# Nanobody variants against acetyl-CoA carboxylase

The target is acetyl-CoA carboxylase from Bacillota, possibly a single domain of it.

Target sequence: MDKAWNKENESEKICERIKRYFTNRWRTRYWVSVVYYEPEHGYNLFLNIQPRNAYSRSIPIARLADCDYSELLDIITDVRQTYHFTLNYLNFPDDQVRKMRRNFR

Starting nanobody, numbered sequentially: QLQLVESGGGLVQAGGSLRLSCTASGSGHQMGWFRQGPGKEREFVASIKGYSGTTLYADSVKGRFTISRDNAKNTLYLQMNSLKSEDTAVYYCAAPRRTPSGYFYAHWGKGTRVTVSS

Predicted structure:
């Protein structure tokens, strides 16, 4: 079987963490927050889980230090092939949020 | 990704050059080139990331082959220089798919033949 290249395995790690917590429960919302974190020049990703009539729980699924925007897009594109969750963007400039929304509807 | 169409194969003398093209739908996806020589298993040649453009090469082609892409045209290229008889193969364009069980090349073109003569 021809395994695709995934240097550093970030997308694989993210998918494995999502698999641990994504049980596709009845009446439960799932979405991913992508947070720009300037001190590490990168991004933190969180899986949010909200059962009906409950508060959401946020699970850290990635800490991408020294990760530029184009590398982030590669990772998100890869993960979304398996887990096509709605994305929420935090600490991004407004123009960059608009670009992200066009790329990942 | 649904359709991958390779072109650019042909007969070339050893030491020569050839450029392969692959037209694909979609943008932002990792893509790659594979090849299958006579009586051999299909092997990885090169890959390129959709947004960053990060590349990976098989050791046997490093320094001789260059993978590139033009996202505006949804086209993947493989520039092959200093060709050797060992490069004779059918070359395939491929795109991967991530599943819960792994990240594997799942979309394949029909291939384009490259023959390197002495």
């Amino acid at each position: 079987m021809d395994k695709a290249w995934n240097k550093e395995n970030e997308s694989e790690k993210i998918c494995e963490r999502i698999k641990r917590y994504f049980t596709n429960r009845w009446r439960t919302r799932y979405w991913v927050s992508v947070v720009y974190y300037e001190p590490e020049h990168g991004y933190n990703l969180f899986l949010n889980i909200q059962p009906r009539n409950a508060y959401s729980r946020s699970i850290p699924i990635a800490r991408l230090a020294d990760c530029d925007y184009s590398e982030l897009l590669d990772i998100i594109t890869d993960v979304r092939q398996t887990y096509h969750f709605t994305l929420n963007y935090l600490n991004f400039p407004d123009d960059q949020v608009r670009k992200m929304r066009r790329n990942f509807r | 990704q649904l359709q991958l169409v390779e072109s650019g194969g042909g007969l070339v003398q050893a030491g020569g050059s050839l450029r392969l093209s692959c037209t694909a739908s979609g943008s932002g996806h990792q893509m790659g080139w594979f090849r299958q020589g006579p009586g051999k298993e299909r092997e990885f040649v090169a890959s390129i990331k959709g947004y960053s453009g990060t590349t990976l090469y098989a050791d046997s082609v490093k320094g001789r082959f260059t993978i590139s892409r033009d996202n505006a045209k949804n086209t993947l290229y493989l520039q092959m220089n200093s060709l050797k008889s060992e490069d004779t193969a059918v070359y395939y364009c491929a795109a991967p798919r991530r599943t819960p069980s792994g990240y594997f090349y799942a979309h394949w073109g029909k291939g384009t033949r490259v023959t390197v003569s002495s």

All structures and binding outcomes here are computed, not measured.

## 1. F104W

The starting nanobody is the first template, meaning the best design so far. Its Phe104, in the third binding loop (CDR3), rests against target Met1, Asp2 and Lys3. Would F104W likely compromise the binder's hold?

Result: Yes, the predicted hold loosens, and the template stays. The candidate cannot be placed reliably on the target, so contacts offer no explanation. The larger indole may simply be hard to accommodate.

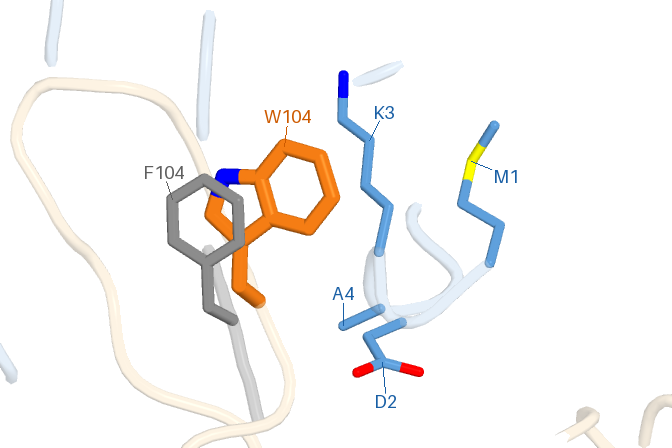
F104W beside target Met1, Asp2 and Lys3, with the old side chain gray, the new one orange and target residues blue. Only one of the repeated predictions is pictured each time, with dashes for its possible hydrogen bonds; a bond that most other predictions lack is treated as absent in the text.

## 2. H29N

Binder His29, in CDR1, lies against target Gln81 and hydrogen-bonds to it. Is H29N a favourable change for binding?

Result: It is predicted to be neutral, so His29 remains. Asn29 keeps the hydrogen bond but loses the packing, while binder Gln30 settles against target Trp5. An amide apparently serves as well as the ring here.

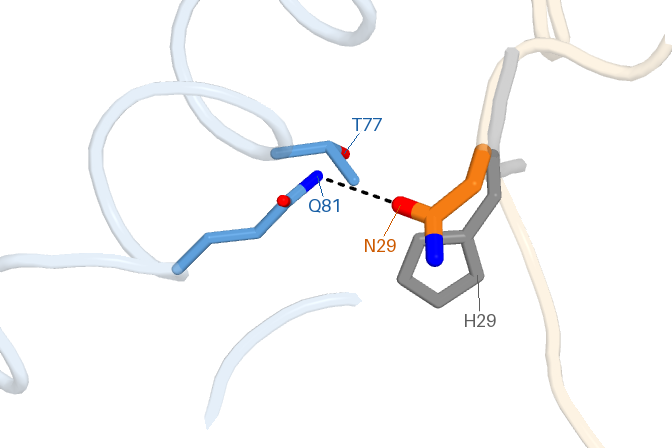
H29N near target Thr77 and Gln81.

## 3. L56Y

Binder Leu56, at the edge of CDR2, touches target Trp5. Does L56Y strengthen or weaken the complex?

Result: It strengthens the modelled complex, and this candidate becomes the template. Tyr56 lies against Lys7 in a target loop, and binder Phe44 now meets Trp5. Binder Pro96 and Phe104 lose touch with target Ala4 and Lys3, respectively. An aromatic ring suits lysine's long hydrocarbon stem, though the benefit could also come from the wider rearrangement.

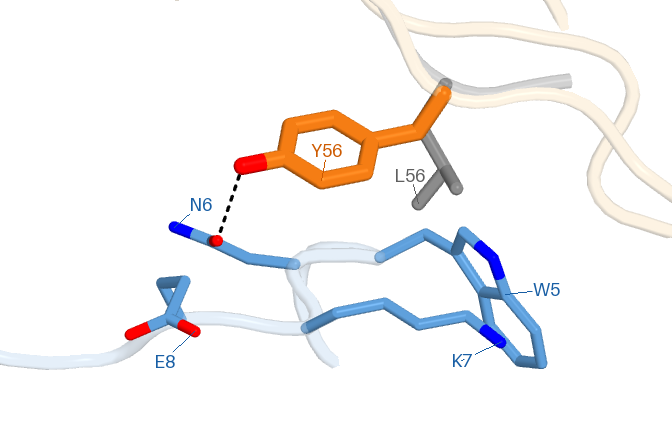
L56Y with target Trp5, Asn6, Lys7 and Glu8.

## 4. R98V

In CDR3, binder Arg98 forms a salt bridge with target Asp78 and touches Ser11, Glu12, Cys15 and Gln81. Its backbone hydrogen-bonds to target Gln81 and Thr82. Is it true that R98V would leave binding unaffected?

Result: No, predicted binding rises, and the replacement is carried forward. Val98 gives up the salt bridge but keeps both backbone bonds and nestles against target Ser11 and Asp78. Binder Pro100 shifts from target Thr82 to Cys15, Lys19 and Tyr83. A compact side chain probably lets the loop sit better between the target's helices.

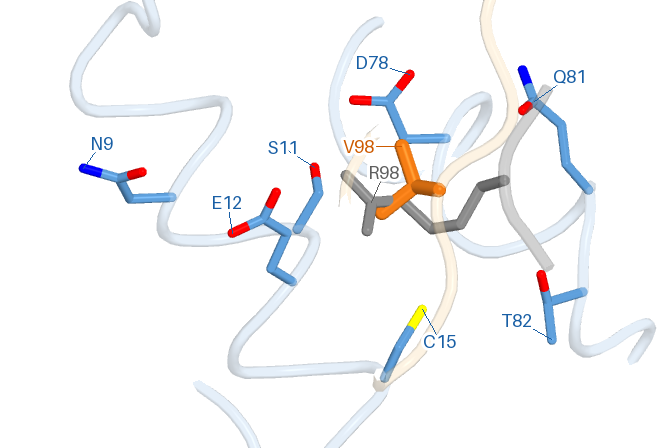
R98V among target Ser11, Glu12, Cys15, Asp78, Gln81 and Thr82.

## 5. S52R

Binder Ser52, in CDR2, sits against Ser70 and Glu71 of a target helix and hydrogen-bonds to its Asp74 through both backbone and side chain. Compared with the template, does the S52R candidate bind better?

Result: No, predicted binding declines sharply, and Ser52 stays. No dependable bound arrangement emerges. Although arginine complements the nearby acids in charge, it is probably too long to reproduce serine's close hydrogen bond.

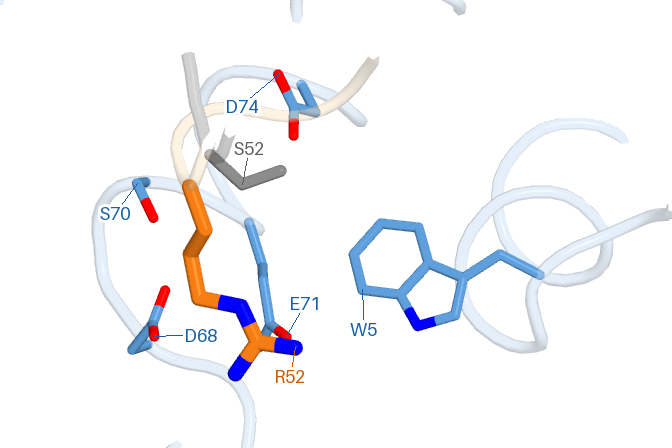
S52R laid onto the template's pose, beside target Ser70, Glu71 and Asp74.

## 6. Y103F

In the current template, Tyr103 of CDR3 leans on Glu8 in a target loop. Would Y103F likely loosen the binder's grip?

Result: Unlikely; the predicted grip is about the same, and the template keeps Tyr103. The phenylalanine ring meets target Glu12 instead, and the even outcome suggests that the tyrosine hydroxyl adds little.

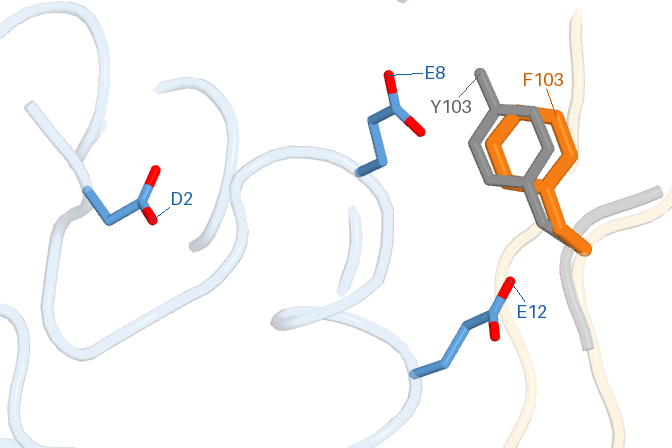
Y103F with target Asp2, Glu8 and Glu12.

## 7. S52N

Binder Ser52 offers its hydroxyl to target Asp74 while fitting against Ser70 and Glu71. Is S52N, which substitutes a neutral amide, a favourable replacement?

Result: No, it is predicted to be strongly unfavourable and is dropped. The candidate's position on the target is uncertain. Asparagine can form hydrogen bonds too, so polarity alone seems insufficient, and size and geometry probably matter.

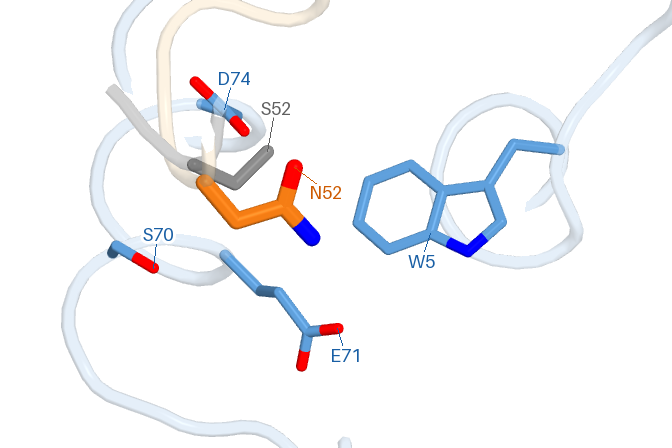
S52N overlaid on the template's pose, near target Ser70, Glu71 and Asp74.

## 8. S52D

S52D puts a carboxylate where the binder's serine meets target Ser70, Glu71 and Asp74. Does this strengthen or weaken the complex?

Result: It greatly weakens the predicted complex, leaving no trustworthy docking, and serine is retained. Repulsion from the two target acids may contribute. Since positive, neutral and negative replacements all fare badly, however, the likelier common cause is loss of the small hydroxyl side chain.

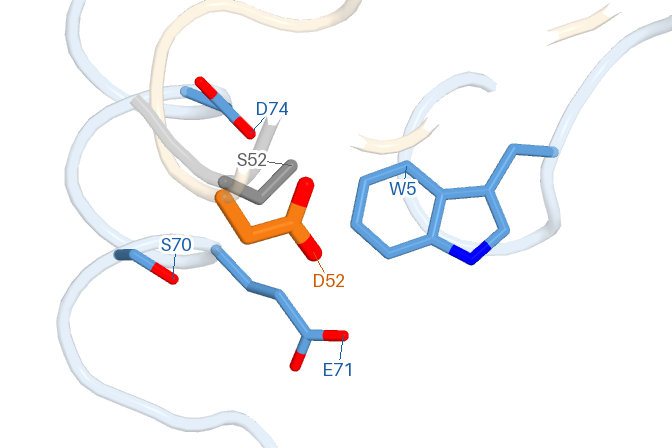
S52D superimposed on the template's pose, with target Ser70, Glu71 and Asp74.

## 9. P100Q

Binder Pro100, in CDR3, is tucked against target Cys15, Lys19 and Tyr83. Is it true that P100Q would make no difference to binding?

Result: No, computed binding drops steeply, so Pro100 stays. Gln100 still reaches Cys15 and Lys19 but loses Tyr83, while binder Arg97 picks up target Gln81. Proline's ring probably supplies both a snug nonpolar surface and a backbone restraint that flexible glutamine lacks.

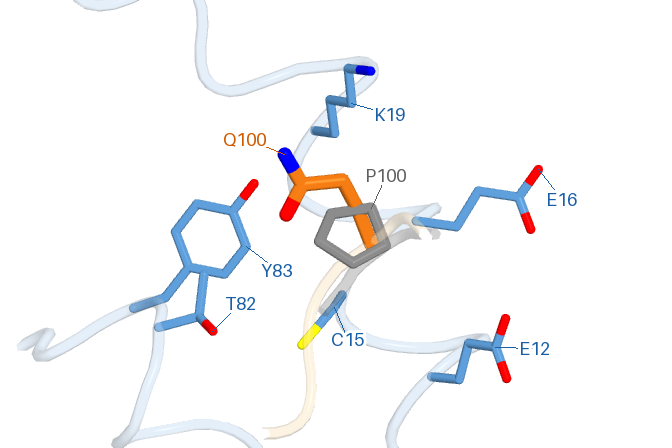
P100Q among target Cys15, Lys19 and Tyr83.

## 10. Y51K

Binder Tyr51, in CDR2, covers Ser70, Leu73 and Asp74 on a target helix, and its backbone hydrogen-bonds to Asp74. Does the Y51K candidate improve on the template's binding?

Result: No, predicted binding is far poorer, and the template is unchanged. The candidate has no well-defined binding mode. Lysine might be attracted to Asp74, but its thin, charged chain presumably cannot cover the helix as a ring does.

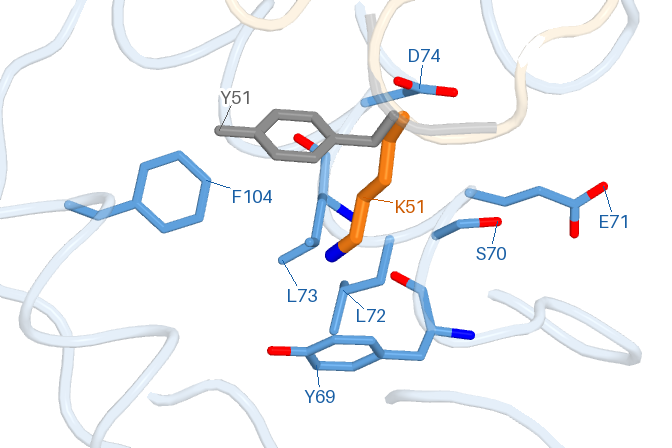
Y51K laid onto the template's pose, against target Ser70, Leu73 and Asp74.

## 11. V98Y

Binder Val98 fits against target Ser11 and Asp78, with backbone bonds to Gln81 and Thr82. Would V98Y likely compromise the hold on the target?

Result: Yes, the predicted hold suffers severely, and Val98 remains. The complex cannot be modelled with confidence. A bulky ring plausibly crowds the space between the helices and displaces those backbone bonds.

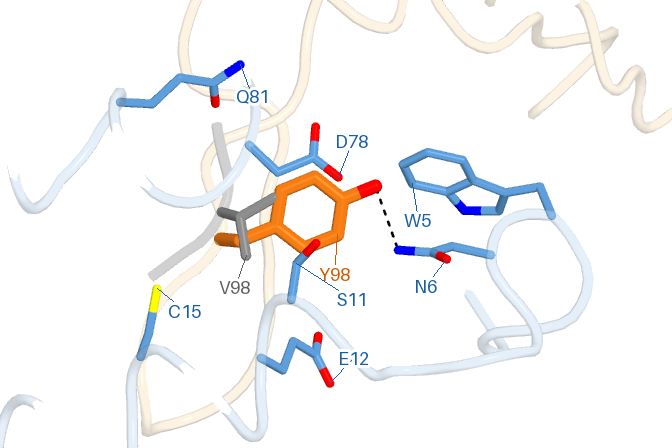
V98Y with target Ser11, Glu12, Cys15, Asp78 and Gln81.

## 12. Y51L

Y51L exchanges the binder ring lying over target Ser70, Leu73 and Asp74 for a branched hydrocarbon. Is this change favourable for binding?

Result: No, it is computed to be highly unfavourable, and Tyr51 is kept. As with lysine, no convincing placement results. Hydrophobicity alone appears inadequate, which points to a need for tyrosine's broad, flat shape.

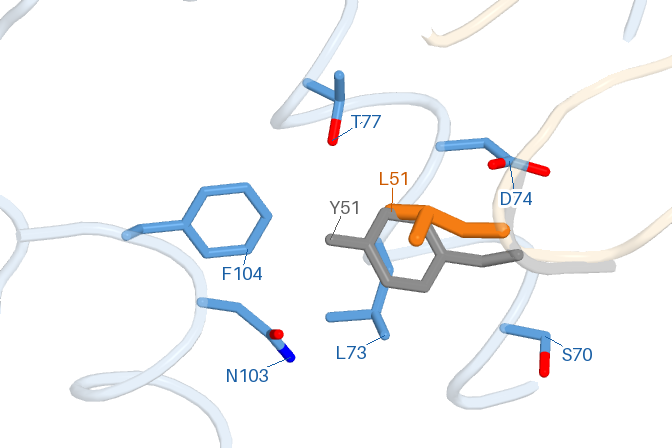
Y51L near target Ser70, Leu73, Asp74 and Thr77.

## 13. G102T

Binder Gly102, in CDR3, only grazes target Glu12. Does G102T make the complex stronger or weaker?

Result: The modelled complex is weaker, so glycine stays. Thr102 likewise just brushes Glu12, and binder Pro100 adds a contact with target Glu16. These contacts do not explain the loss; the loop may need a backbone shape that glycine adopts more easily.

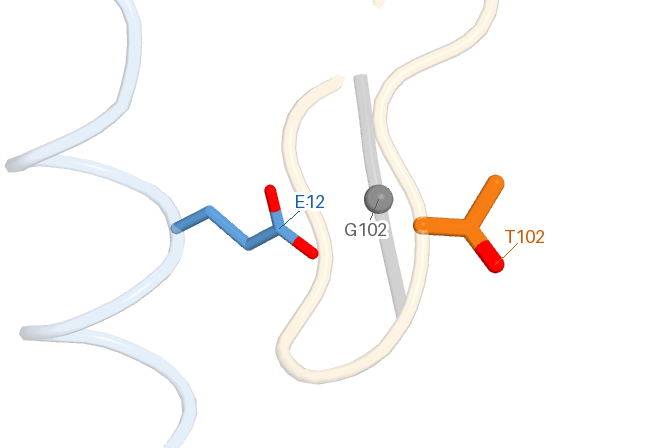
G102T beside target Glu12.

## 14. Y103R

Binder Tyr103 rests its uncharged ring on target Glu8. Is it true that Y103R would leave binding as it is?

Result: No, binding is predicted to rise, and this candidate becomes the template. Arg103 lies along target Glu12 and forms salt bridges with both Glu12 and Asp78, linking two helices. That charge pairing, unavailable to tyrosine or phenylalanine, probably outweighs the loss of binder His29's hydrogen bond to target Gln81.

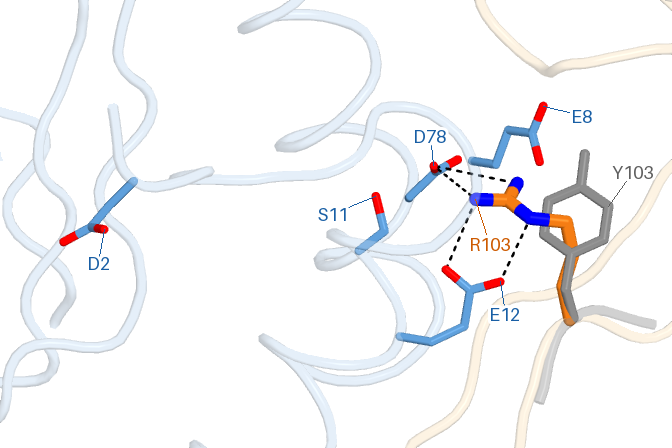
Y103R among target Glu8, Glu12 and Asp78.

## 15. P100K

Binder Pro100 still sits against target Cys15, Lys19 and Tyr83. Relative to the new template, does P100K improve binding?

Result: No, expected binding falls a long way, and proline is retained. Lys100 touches target Thr82 and Tyr83 but leaves Cys15 and Lys19, while binder His29 regains its bond to target Gln81. Repulsion from Lys19 is possible, but glutamine's similar outcome suggests that losing the rigid ring matters more.

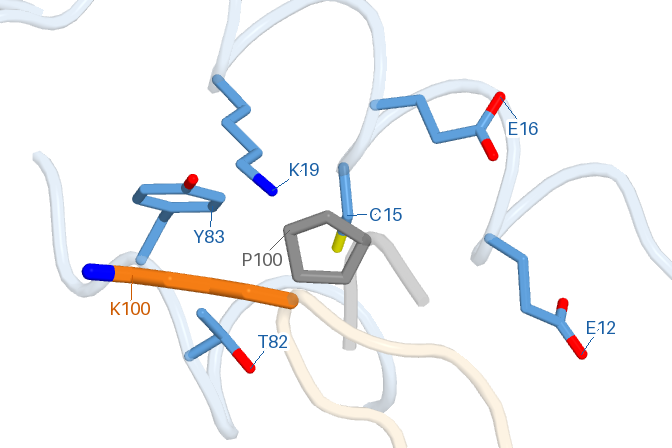
P100K with target Cys15, Lys19, Thr82 and Tyr83.

## 16. T99Y

Binder Thr99, in CDR3, makes only glancing contact with target Glu12, Cys15 and Thr82. Would T99Y likely compromise the binder's hold?

Result: Unlikely; the computed hold is much the same, and the template keeps Thr99. Tyr99 skims the same residues, and binder Pro100 gains target Glu16. The side chain probably points largely away from the interface, leaving room for a ring.

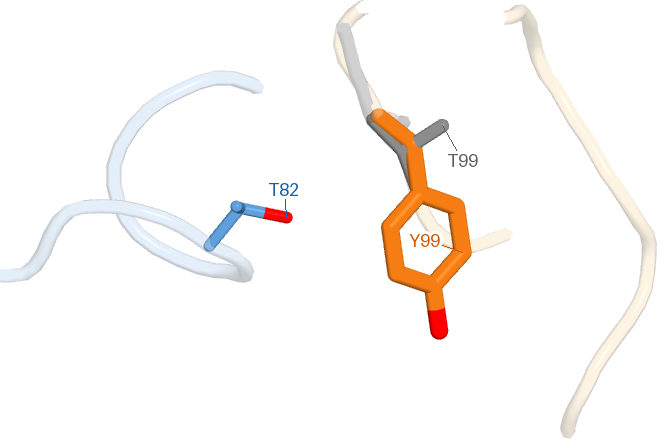
T99Y beside target Thr82.

## 17. Y56L

In this template, binder Tyr56 only brushes target Glu8. Is Y56L, a return to the starting residue, favourable?

Result: It is predicted to be neither favourable nor harmful, and Tyr56 stays. Leu56 makes no consistent contact with the target. Tyrosine's earlier advantage seems to have faded as CDR3 changed, suggesting that a replacement's value depends on the rest of the design.

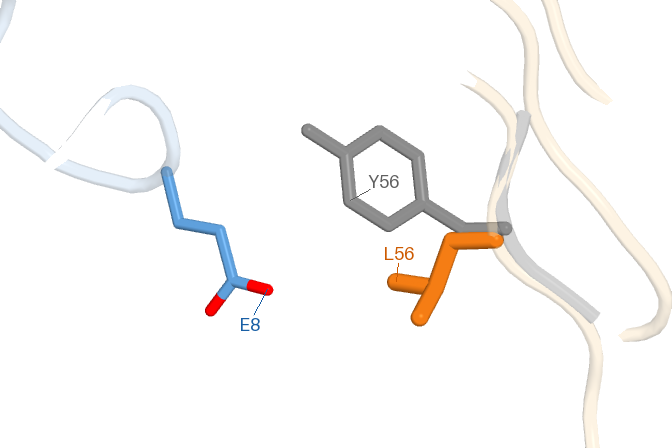
Y56L near target Glu8.

## 18. V98L

Binder Val98 now touches target Ser11, Glu12 and Asp78, with its backbone bonded to Gln81 and Thr82. Does the V98L candidate bind better than the template?

Result: No, predicted binding declines, and valine remains. Leu98 keeps those contacts and adds target Cys15, but binder Pro100 retreats from target Cys15, Lys19 and Tyr83 to Thr82. Arg98 gives a similar arrangement, so longer side chains here probably push the proline off its preferred patch.

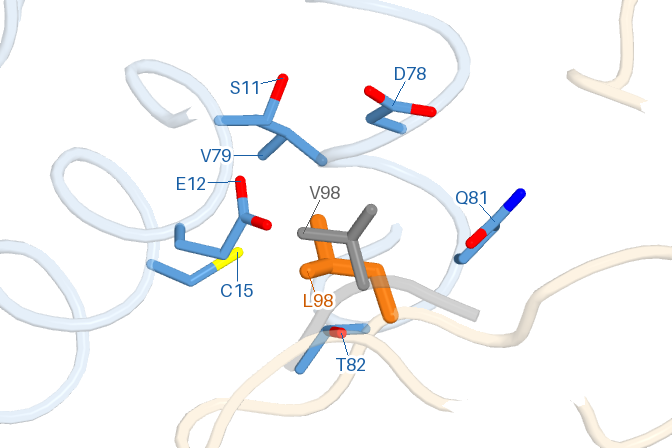
V98L among target Ser11, Glu12, Cys15, Asp78 and Thr82.

## The best design and what the target favours

The best design carries L56Y/R98V/Y103R. It is predicted to bind far better than the start, with a confidently modelled interface.

Final sequence: QLQLVESGGGLVQAGGSLRLSCTASGSGHQMGWFRQGPGKEREFVASIKGYSGTTYYADSVKGRFTISRDNAKNTLYLQMNSLKSEDTAVYYCAAPRVTPSGRFYAHWGKGTRVTVSS

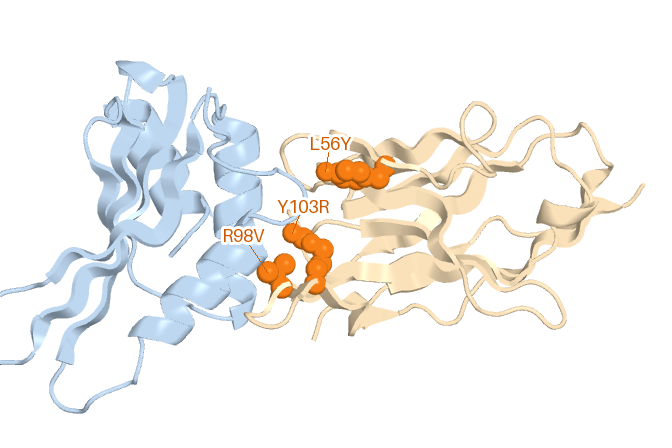
The final complex, with the target pale blue, the binder pale orange and the L56Y/R98V/Y103R side chains as orange spheres.

The predictions favour an interface carried by two binder loops. In CDR2, they favour aromatic Tyr51 over target Ser70, Leu73 and Asp74, and small, hydroxyl-bearing Ser52 bonded to Asp74. Binder Lys49 also touches Asp74, though no candidate tests it.

In CDR3, they favour compact Val98, with backbone bonds to target Gln81 and Thr82; rigid Pro100 against target Cys15, Lys19 and Tyr83; glycine at 102; and positively charged Arg103 bridging target Glu12 and Asp78. Binder positions 29 and 99 tolerate the replacements tried, as does 56 in the final setting.

On the binder, the predictions argue against larger side chains at 52, 98 and 102, nonaromatic ones at 51, flexible ones at 100, and tryptophan at 104. Positive charge appears to help against this acidic surface only where the side chain also fits.